# Substitutions in a minibinder against a Tsukamurella pseudospumae protein

The target was the abortive infection protein-like C-terminal domain-containing protein from Tsukamurella pseudospumae.

Target sequence: MLSRGNSAYRVRTDGTGLEFRTSPEAIRQFEATVDNAKDSVAGHLVEAWNAAYAIAPDPGKSVSESVKAIEAAYEQLISPKNALQTLGTMIRDITAGPQKWTFVLNDHTDADGVAMVVAMMNQVWKNQQRHATGPNPRTETVEEAQCALHLAGTLVQFASSGAFVKTQ

Starting minibinder sequence: RRRRDRRDRERLLRIARQLVTHWQAMLETGPGTDLLGILQLFLKQLAKLKIISEEIPNKVKTFREFREAYPEVFREVERLER

The predicted pose of the binder on its target:
Amino acid sequence: MLSRGNSAYRVRTDGTGLEFRTSPEAIRQFEATVDNAKDSVAGHLVEAWNAAYAIAPDPGKSVSESVKAIEAAYEQLISPKNALQTLGTMIRDITAGPQKWTFVLNDHTDADGVAMVVAMMNQVWKNQQRHATGPNPRTETVEEAQCALHLAGTLVQFASSGAFVKTQ
Amino acid sequence: RRRRDRRDRERLLRIARQLVTHWQAMLETGPGTDLLGILQLFLKQLAKLKIISEEIPNKVKTFREFREAYPEVFREVERLER
Repeated sequence: MLSRGNSAYRVRTDGTGLEFRTSPEAIRQFEATVDNAKDSVAGHLVEAWNAAYAIAPDPGKSVSESVKAIEAAYEQLISPKNALQTLGTMIRDITAGPQKWTFVLNDHTDADGVAMVVAMMNQVWKNQQRHATGPNPRTETVEEAQCALHLAGTLVQFASSGAFVKTQ
Repeated sequence: RRRRDRRDRERLLRIARQLVTHWQAMLETGPGTDLLGILQLFLKQLAKLKIISEEIPNKVKTFREFREAYPEVFREVERLER
């Protein structure tokens, strides 16, 4: 096994069936996202992946780590002076002034691109909110955790690549 | 016609590949109403980037239609990266 730091090992630690449960290209894109992310974000993404794709999955941990990865990736971009920001407050801050943000998938699509980012964030956040409350909480399904993980990986890539930025 | 515009397009194509690749994974994990809205926005972004026809976002509205459209959309993104 050829190792480059810990990234390839972390993606393959649970091994059996993992590469066959999602496309090889999704694995490659996730590995690239992890490699390009700062250490705190990368750690959360790896934990989220391992929890979602383990032989004995832990979907709640996966969703929680996915939320933490997004928060770590966006904390300096959205409200860098707010030590108490959460994914929920980030969504609120973006939607309160969407013109302050730009998504660069086309120079005339800022509103649609920003709306896409918000919708992705909200999907992940809503799953965490539902499962964090109640005395007998419904745990996230494996499918919900895997969806949240792929949304989180994509959102992290947008932050690290500069696809989502503050309008100057 | 600026050199930055070409680099921005190359970056946007890599972003489009990210969207399409995780689209497949999300379709395999099961849909929600909010997920269909997200996938619709993915298609609109790809159409605005001129990777797919502008008609496709208007035609593809159900989870089944997204699954049926995916292979062609993925091939278009892959072709443009080469």

None of these binders was made or assayed, and all structures and binding effects are predictions.

## 1. T to N at position 29

Changing T to N at position 29, in the binder's first helix, lowered computed binding. T29 had rested against target E143 and Q146, whereas N29 only grazed E143. The more polar amide probably covered this patch less well than threonine, with its methyl group. The starting design remained the parent sequence.

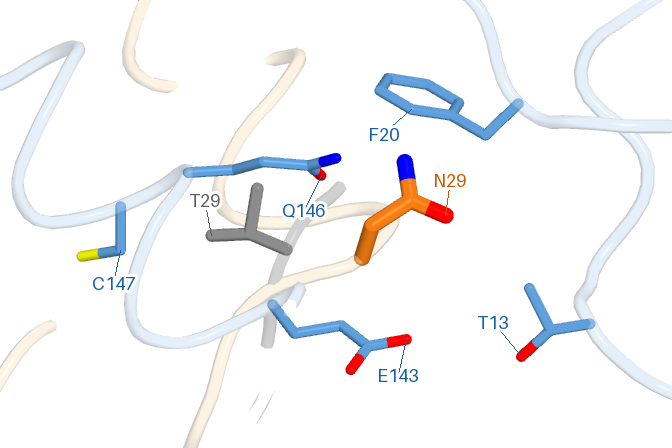
T to N at position 29 near target E143, Q146 and C147, with the old side chain gray, the new one orange and target residues blue. Dashes in these pictures mark polar contacts in a single prediction; the description keeps to bonds found in a majority of the models.

## 2. I to L at position 15 and D to Y at position 34

Computed binding fell sharply with I to L at position 15 and D to Y at position 34. In the parent sequence, I15 of the first helix lay against target L105 and F158, and loop residue D34 formed a salt bridge with target K126. Tyrosine removed that bridge's negative charge, but the variant could not be placed reliably on the target, and neither substitution could be blamed individually. Both were discarded.

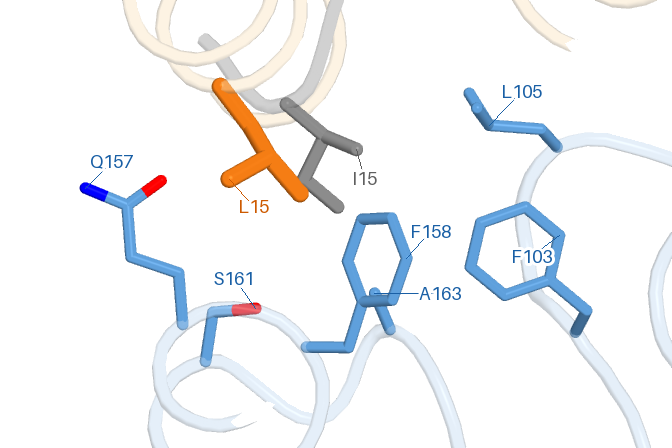
I to L at position 15, with target F103, L105 and F158.

## 3. Q to E at position 24 and Q to H at position 45

This round combined Q to E at position 24 with Q to H at position 45, and computed binding dropped steeply. Q24 in the first helix had only brushed target S23, while Q45 in the second sat against target L105 and M116. Its closer involvement made position 45 the likelier cause, although no dependable model of the complex emerged to support this. Neither substitution was kept.

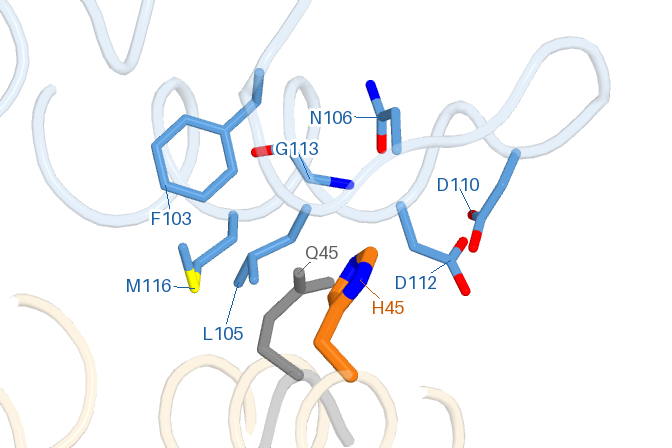
Q to H at position 45, with target L105, D112 and M116.

## 4. D to Y at position 34 and Q to T at position 45

Pairing D to Y at position 34 with Q to T at position 45 sent computed binding far down. The binder lost the charge that had paired with target K126, and the shorter threonine may have failed to reach target L105 and M116. The variant's placement was uncertain and the two effects were inseparable. The parent sequence stayed as it was.

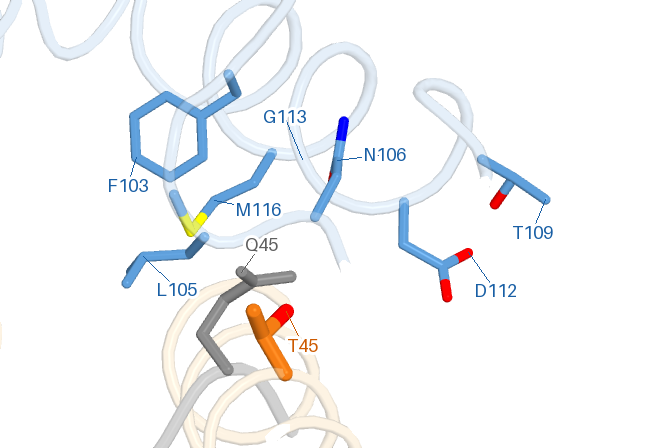
Q to T at position 45, with target L105, G113 and M116.

## 5. K to D at position 48

A large fall in computed binding followed K to D at position 48, in the second helix. K48 had made a salt bridge with target D112 and a backbone hydrogen bond with target N106. The new contacts could not be modelled with confidence, but reversing the charge plausibly turned attraction to D112 into repulsion. Lysine was retained.

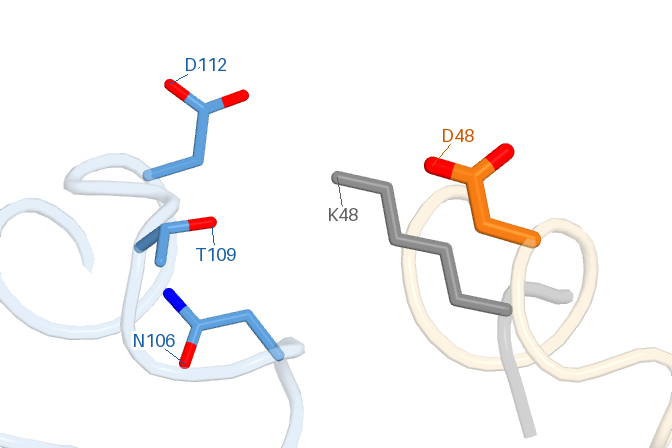
K to D at position 48, with target N106, T109 and D112.

## 6. A to P at position 25

With A to P at position 25, computed binding went down. Both residues lay against target H150, but the binder shifted, its H22 lost a hydrogen bond to H150, and its Q45 gained contact with target G113. Proline lacks the backbone amide hydrogen that a helix uses, so it may have distorted the first helix. It was not carried forward.

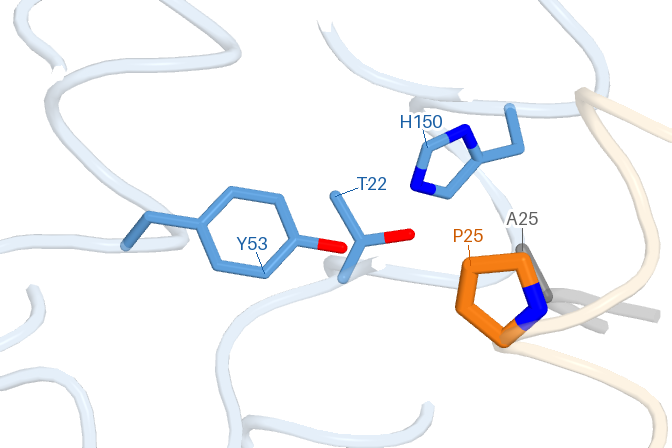
A to P at position 25, with target T22, Y53 and H150.

## 7. Q to L at position 45

Substituting Q to L at position 45 greatly reduced computed binding. Glutamine's neighbors, target L105 and M116, were hydrophobic, yet the leucine variant gave no trustworthy binding arrangement. Taken with the histidine and threonine variants, this single substitution suggested that the site depended on glutamine's particular reach, shape or amide group. Q45 stayed in place.

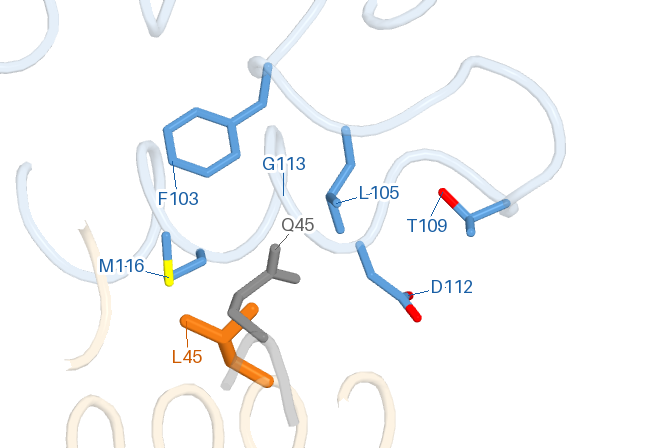
Q to L at position 45, with target F103, L105 and M116.

## 8. R to Q at position 11 and L to P at position 41

Computed binding declined after R to Q at position 11 and L to P at position 41. Binder R11 had hydrogen-bonded to the backbone of target G162, and Q11 bonded to that of S161 instead. P41, like L41, touched target M116. Elsewhere, binder K44 and Q45 gained contact with target D112 and G113, respectively, and binder E81 hydrogen-bonded to target Q29, but binder D34 lost its salt bridge to target K126. That loss, or strain from proline in the second helix, may have outweighed the gains, though neither substitution was tested alone. Both were dropped.

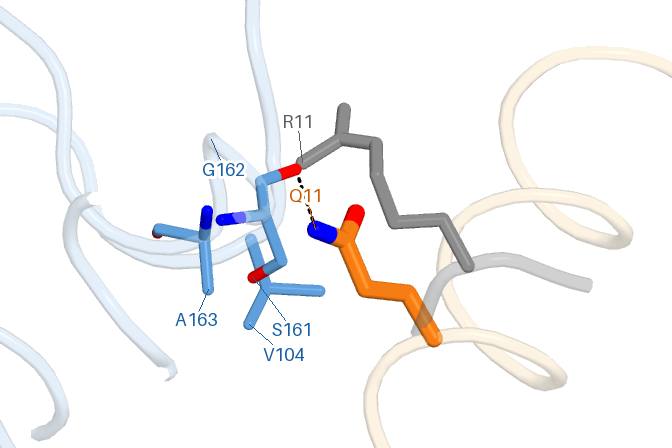
R to Q at position 11, with target S161, G162 and A163.

## 9. Q to A at position 18 and T to I at position 29

This round combined Q to A at position 18 with T to I at position 29, and computed binding went up. In the first helix, A18 kept glutamine's contact with target Q157 but not with target Q29. Binder I29 retained threonine's contacts with target E143 and Q146 and also reached C147. The added hydrophobic packing may have helped, even as binder R17 lost its salt bridge to target E25, but the gain could be credited only to the pair. This variant became the parent sequence.

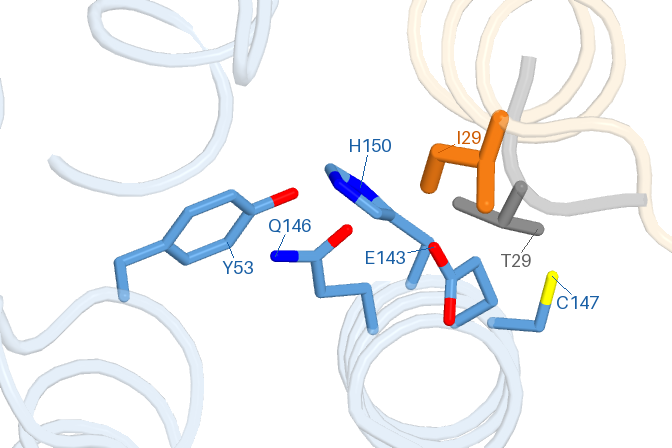
T to I at position 29, with target E143, Q146 and C147.

## 10. I to T at position 15

Changing I to T at position 15 raised computed binding. In the current parent sequence, I15 contacted target F158, S161 and A163, whereas T15 settled against target F103 and V104. Binder R11 also gained contact with target V104, and binder H22 with target Q29. The smaller, still beta-branched side chain may have let the first helix seat more favorably. T15 was carried forward.

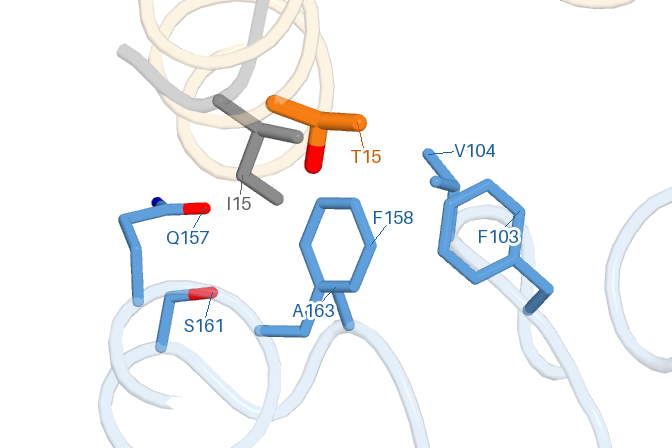
I to T at position 15, with target F103, V104 and F158.

## 11. L to F at position 12

Computed binding went far down with L to F at position 12, in the first helix. L12 had touched target V104, and F12 touched F103 as well. Binder A18 and L19 gained contact with target Q29 and T154, respectively, but binder R11 lost its hydrogen bond to the target V104 backbone and its packing against V104 and A163. The ring may have been too bulky to fit without disturbing its surroundings. Leucine was retained.

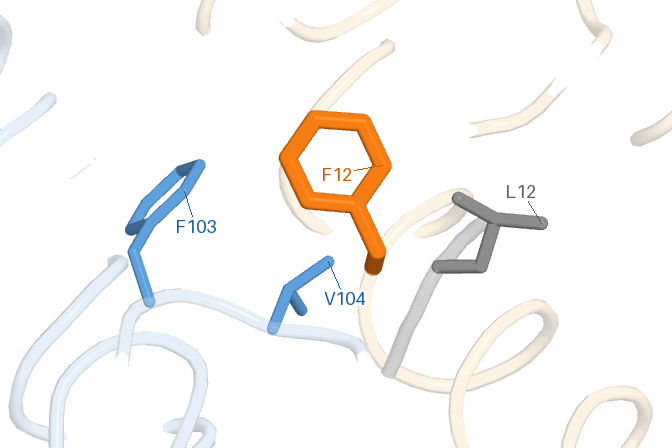
L to F at position 12, with target F103 and V104.

## 12. E to K at position 28

Substituting E to K at position 28 left computed binding about the same. E28 in the first helix had only skimmed target T22 and S23, and K28 made similarly faint contact with these and target R21. Charge appeared to matter little at this peripheral position. The parent sequence kept E28.

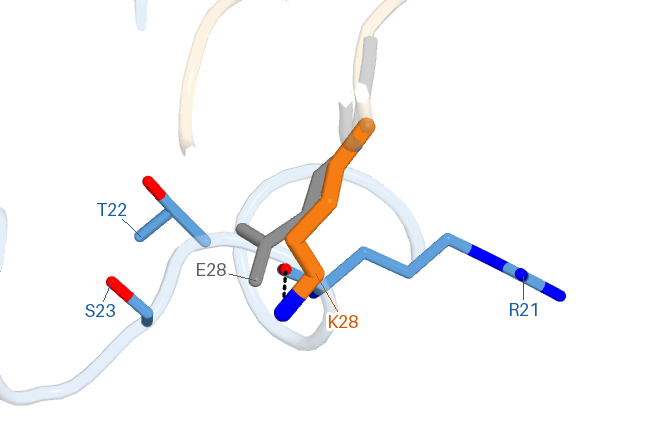
E to K at position 28, with target R21, T22 and S23.

## 13. L to I at position 12

After L to I at position 12, computed binding was essentially unchanged. I12 leaned on target L105 in place of V104. Binder T15 gained contact with target L105 and A163, and binder A18 with target Q29. Against this, hydrogen bonds from binder R11 to target V104 and from binder Q24 to target S23 disappeared, as did contact between binder I38 and target Q123. An aliphatic side chain of the same size thus seemed tolerable, but it was not adopted.

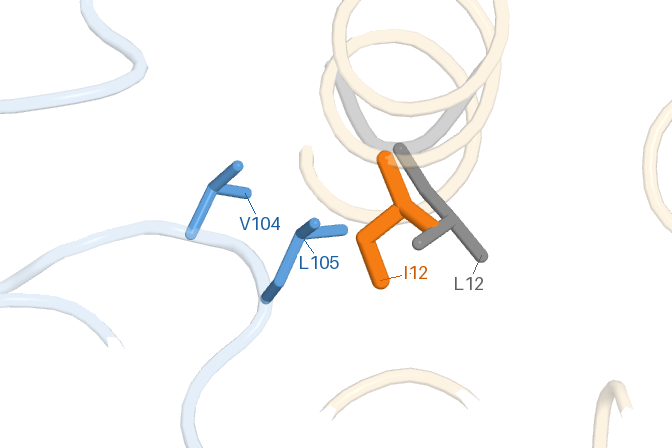
L to I at position 12, with target V104 and L105.

## 14. L to Y at position 12

The substitution L to Y at position 12 brought a steep drop in computed binding. Y12 contacted target L105 rather than V104. Binder R11 moved its hydrogen bond from the backbone of target V104 to that of S161, binder T15 traded target V104 for A163, and binder H22 lost contact with target Q29. Because the neutral isoleucine variant also lacked the bond to V104, aromatic bulk was a likelier explanation for the phenylalanine and tyrosine results than loss of that bond. The parent sequence was unchanged.

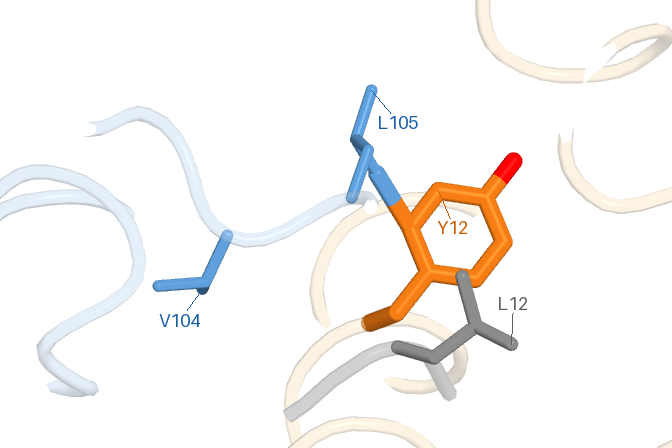
L to Y at position 12, with target V104 and L105.

## 15. I to V at position 29

Computed binding fell heavily with I to V at position 29. I29 had spanned target E143, Q146 and C147, while valine, one carbon smaller, reached only Q146. Binder R11 also lost its hold on target V104 and A163, although binder L19 gained contact with target T154. Together with the threonine and asparagine results, this suggested that the patch rewarded a nonpolar side chain long enough to cover it. Isoleucine stayed.

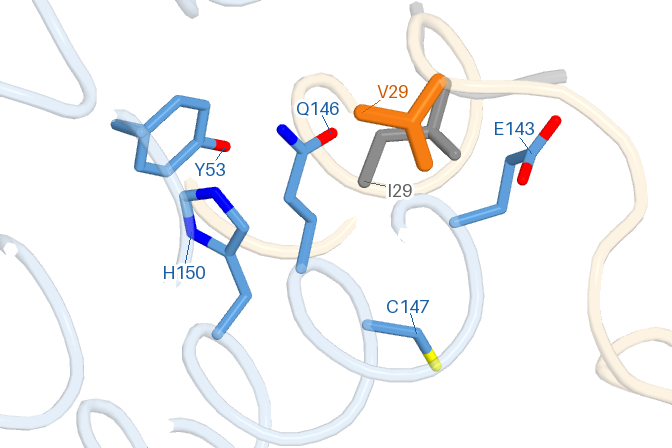
I to V at position 29, with target E143, Q146 and C147.

## 16. H to T at position 22

With H to T at position 22, in the first helix, computed binding rose. H22 had contacted target Q29, H150 and T154 and hydrogen-bonded to H150. Binder T22 stayed against H150 but hydrogen-bonded to T154 instead. Binder Q24 and E28 gained packing against target S23, while binder R11 and A18 lost packing against target V104 and Q157, respectively. The compact hydroxyl side chain may have let this stretch of helix sit closer while preserving a polar link. The substitution was kept.

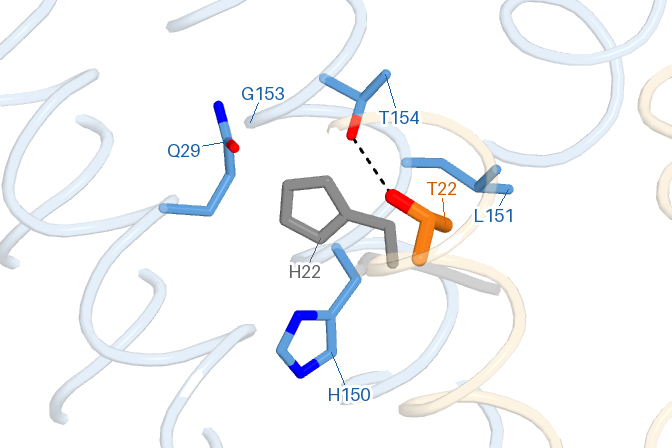
H to T at position 22, with target Q29, H150 and T154.

## The resulting design and what the predictions favor

The best design came from round 16 and carried I to T at position 15, Q to A at position 18, H to T at position 22 and T to I at position 29. Its computed binding was far above that of the starting design, and its interface was predicted with confidence.

Final sequence: RRRRDRRDRERLLRTARALVTTWQAMLEIGPGTDLLGILQLFLKQLAKLKIISEEIPNKVKTFREFREAYPEVFREVERLER

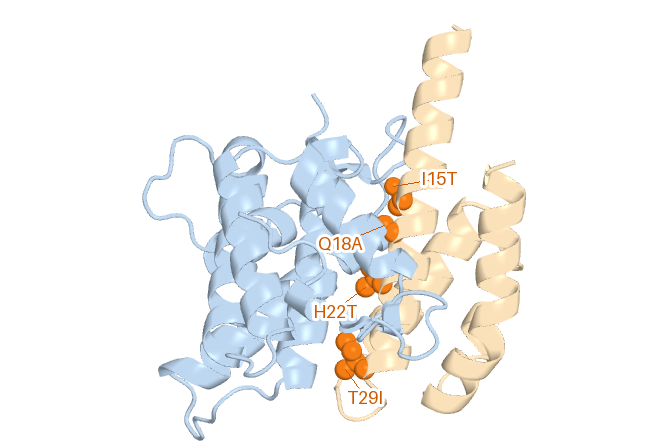
The final complex, with the target pale blue, the binder pale orange and side chains that differ from the start as orange spheres.

On the binder's first helix, the predictions favored threonine at position 15, against target F103, V104 and F158, and at position 22, hydrogen-bonded to target T154. They also favored isoleucine at position 29, across target E143, Q146 and C147, and leucine or isoleucine at position 12. Binder R11 bonded to the target V104 backbone. Alanine at position 18 was never assessed alone, and position 28 accepted either charge.

Hydrophobic binder residues filled much of the remaining modelled interface, though most were never varied. L19, L41 and F42 met target M116, I38 met target A119, M120 and Q123, M26 met target L151, and L35 met target C147. On the second helix, the predictions favored glutamine at position 45, beside target F103 and M116, and a positive charge at position 48, where lysine paired with target D110 and D112.

The predictions argued against aromatic rings at binder position 12, asparagine or valine at 29, leucine at 45, a negative charge at 48 and proline at 25. Glutamine at 11, leucine at 15, glutamate at 24, tyrosine at 34, proline at 41 and histidine or threonine at 45 were tried only in pairs that lowered computed binding, so their individual costs remained uncertain.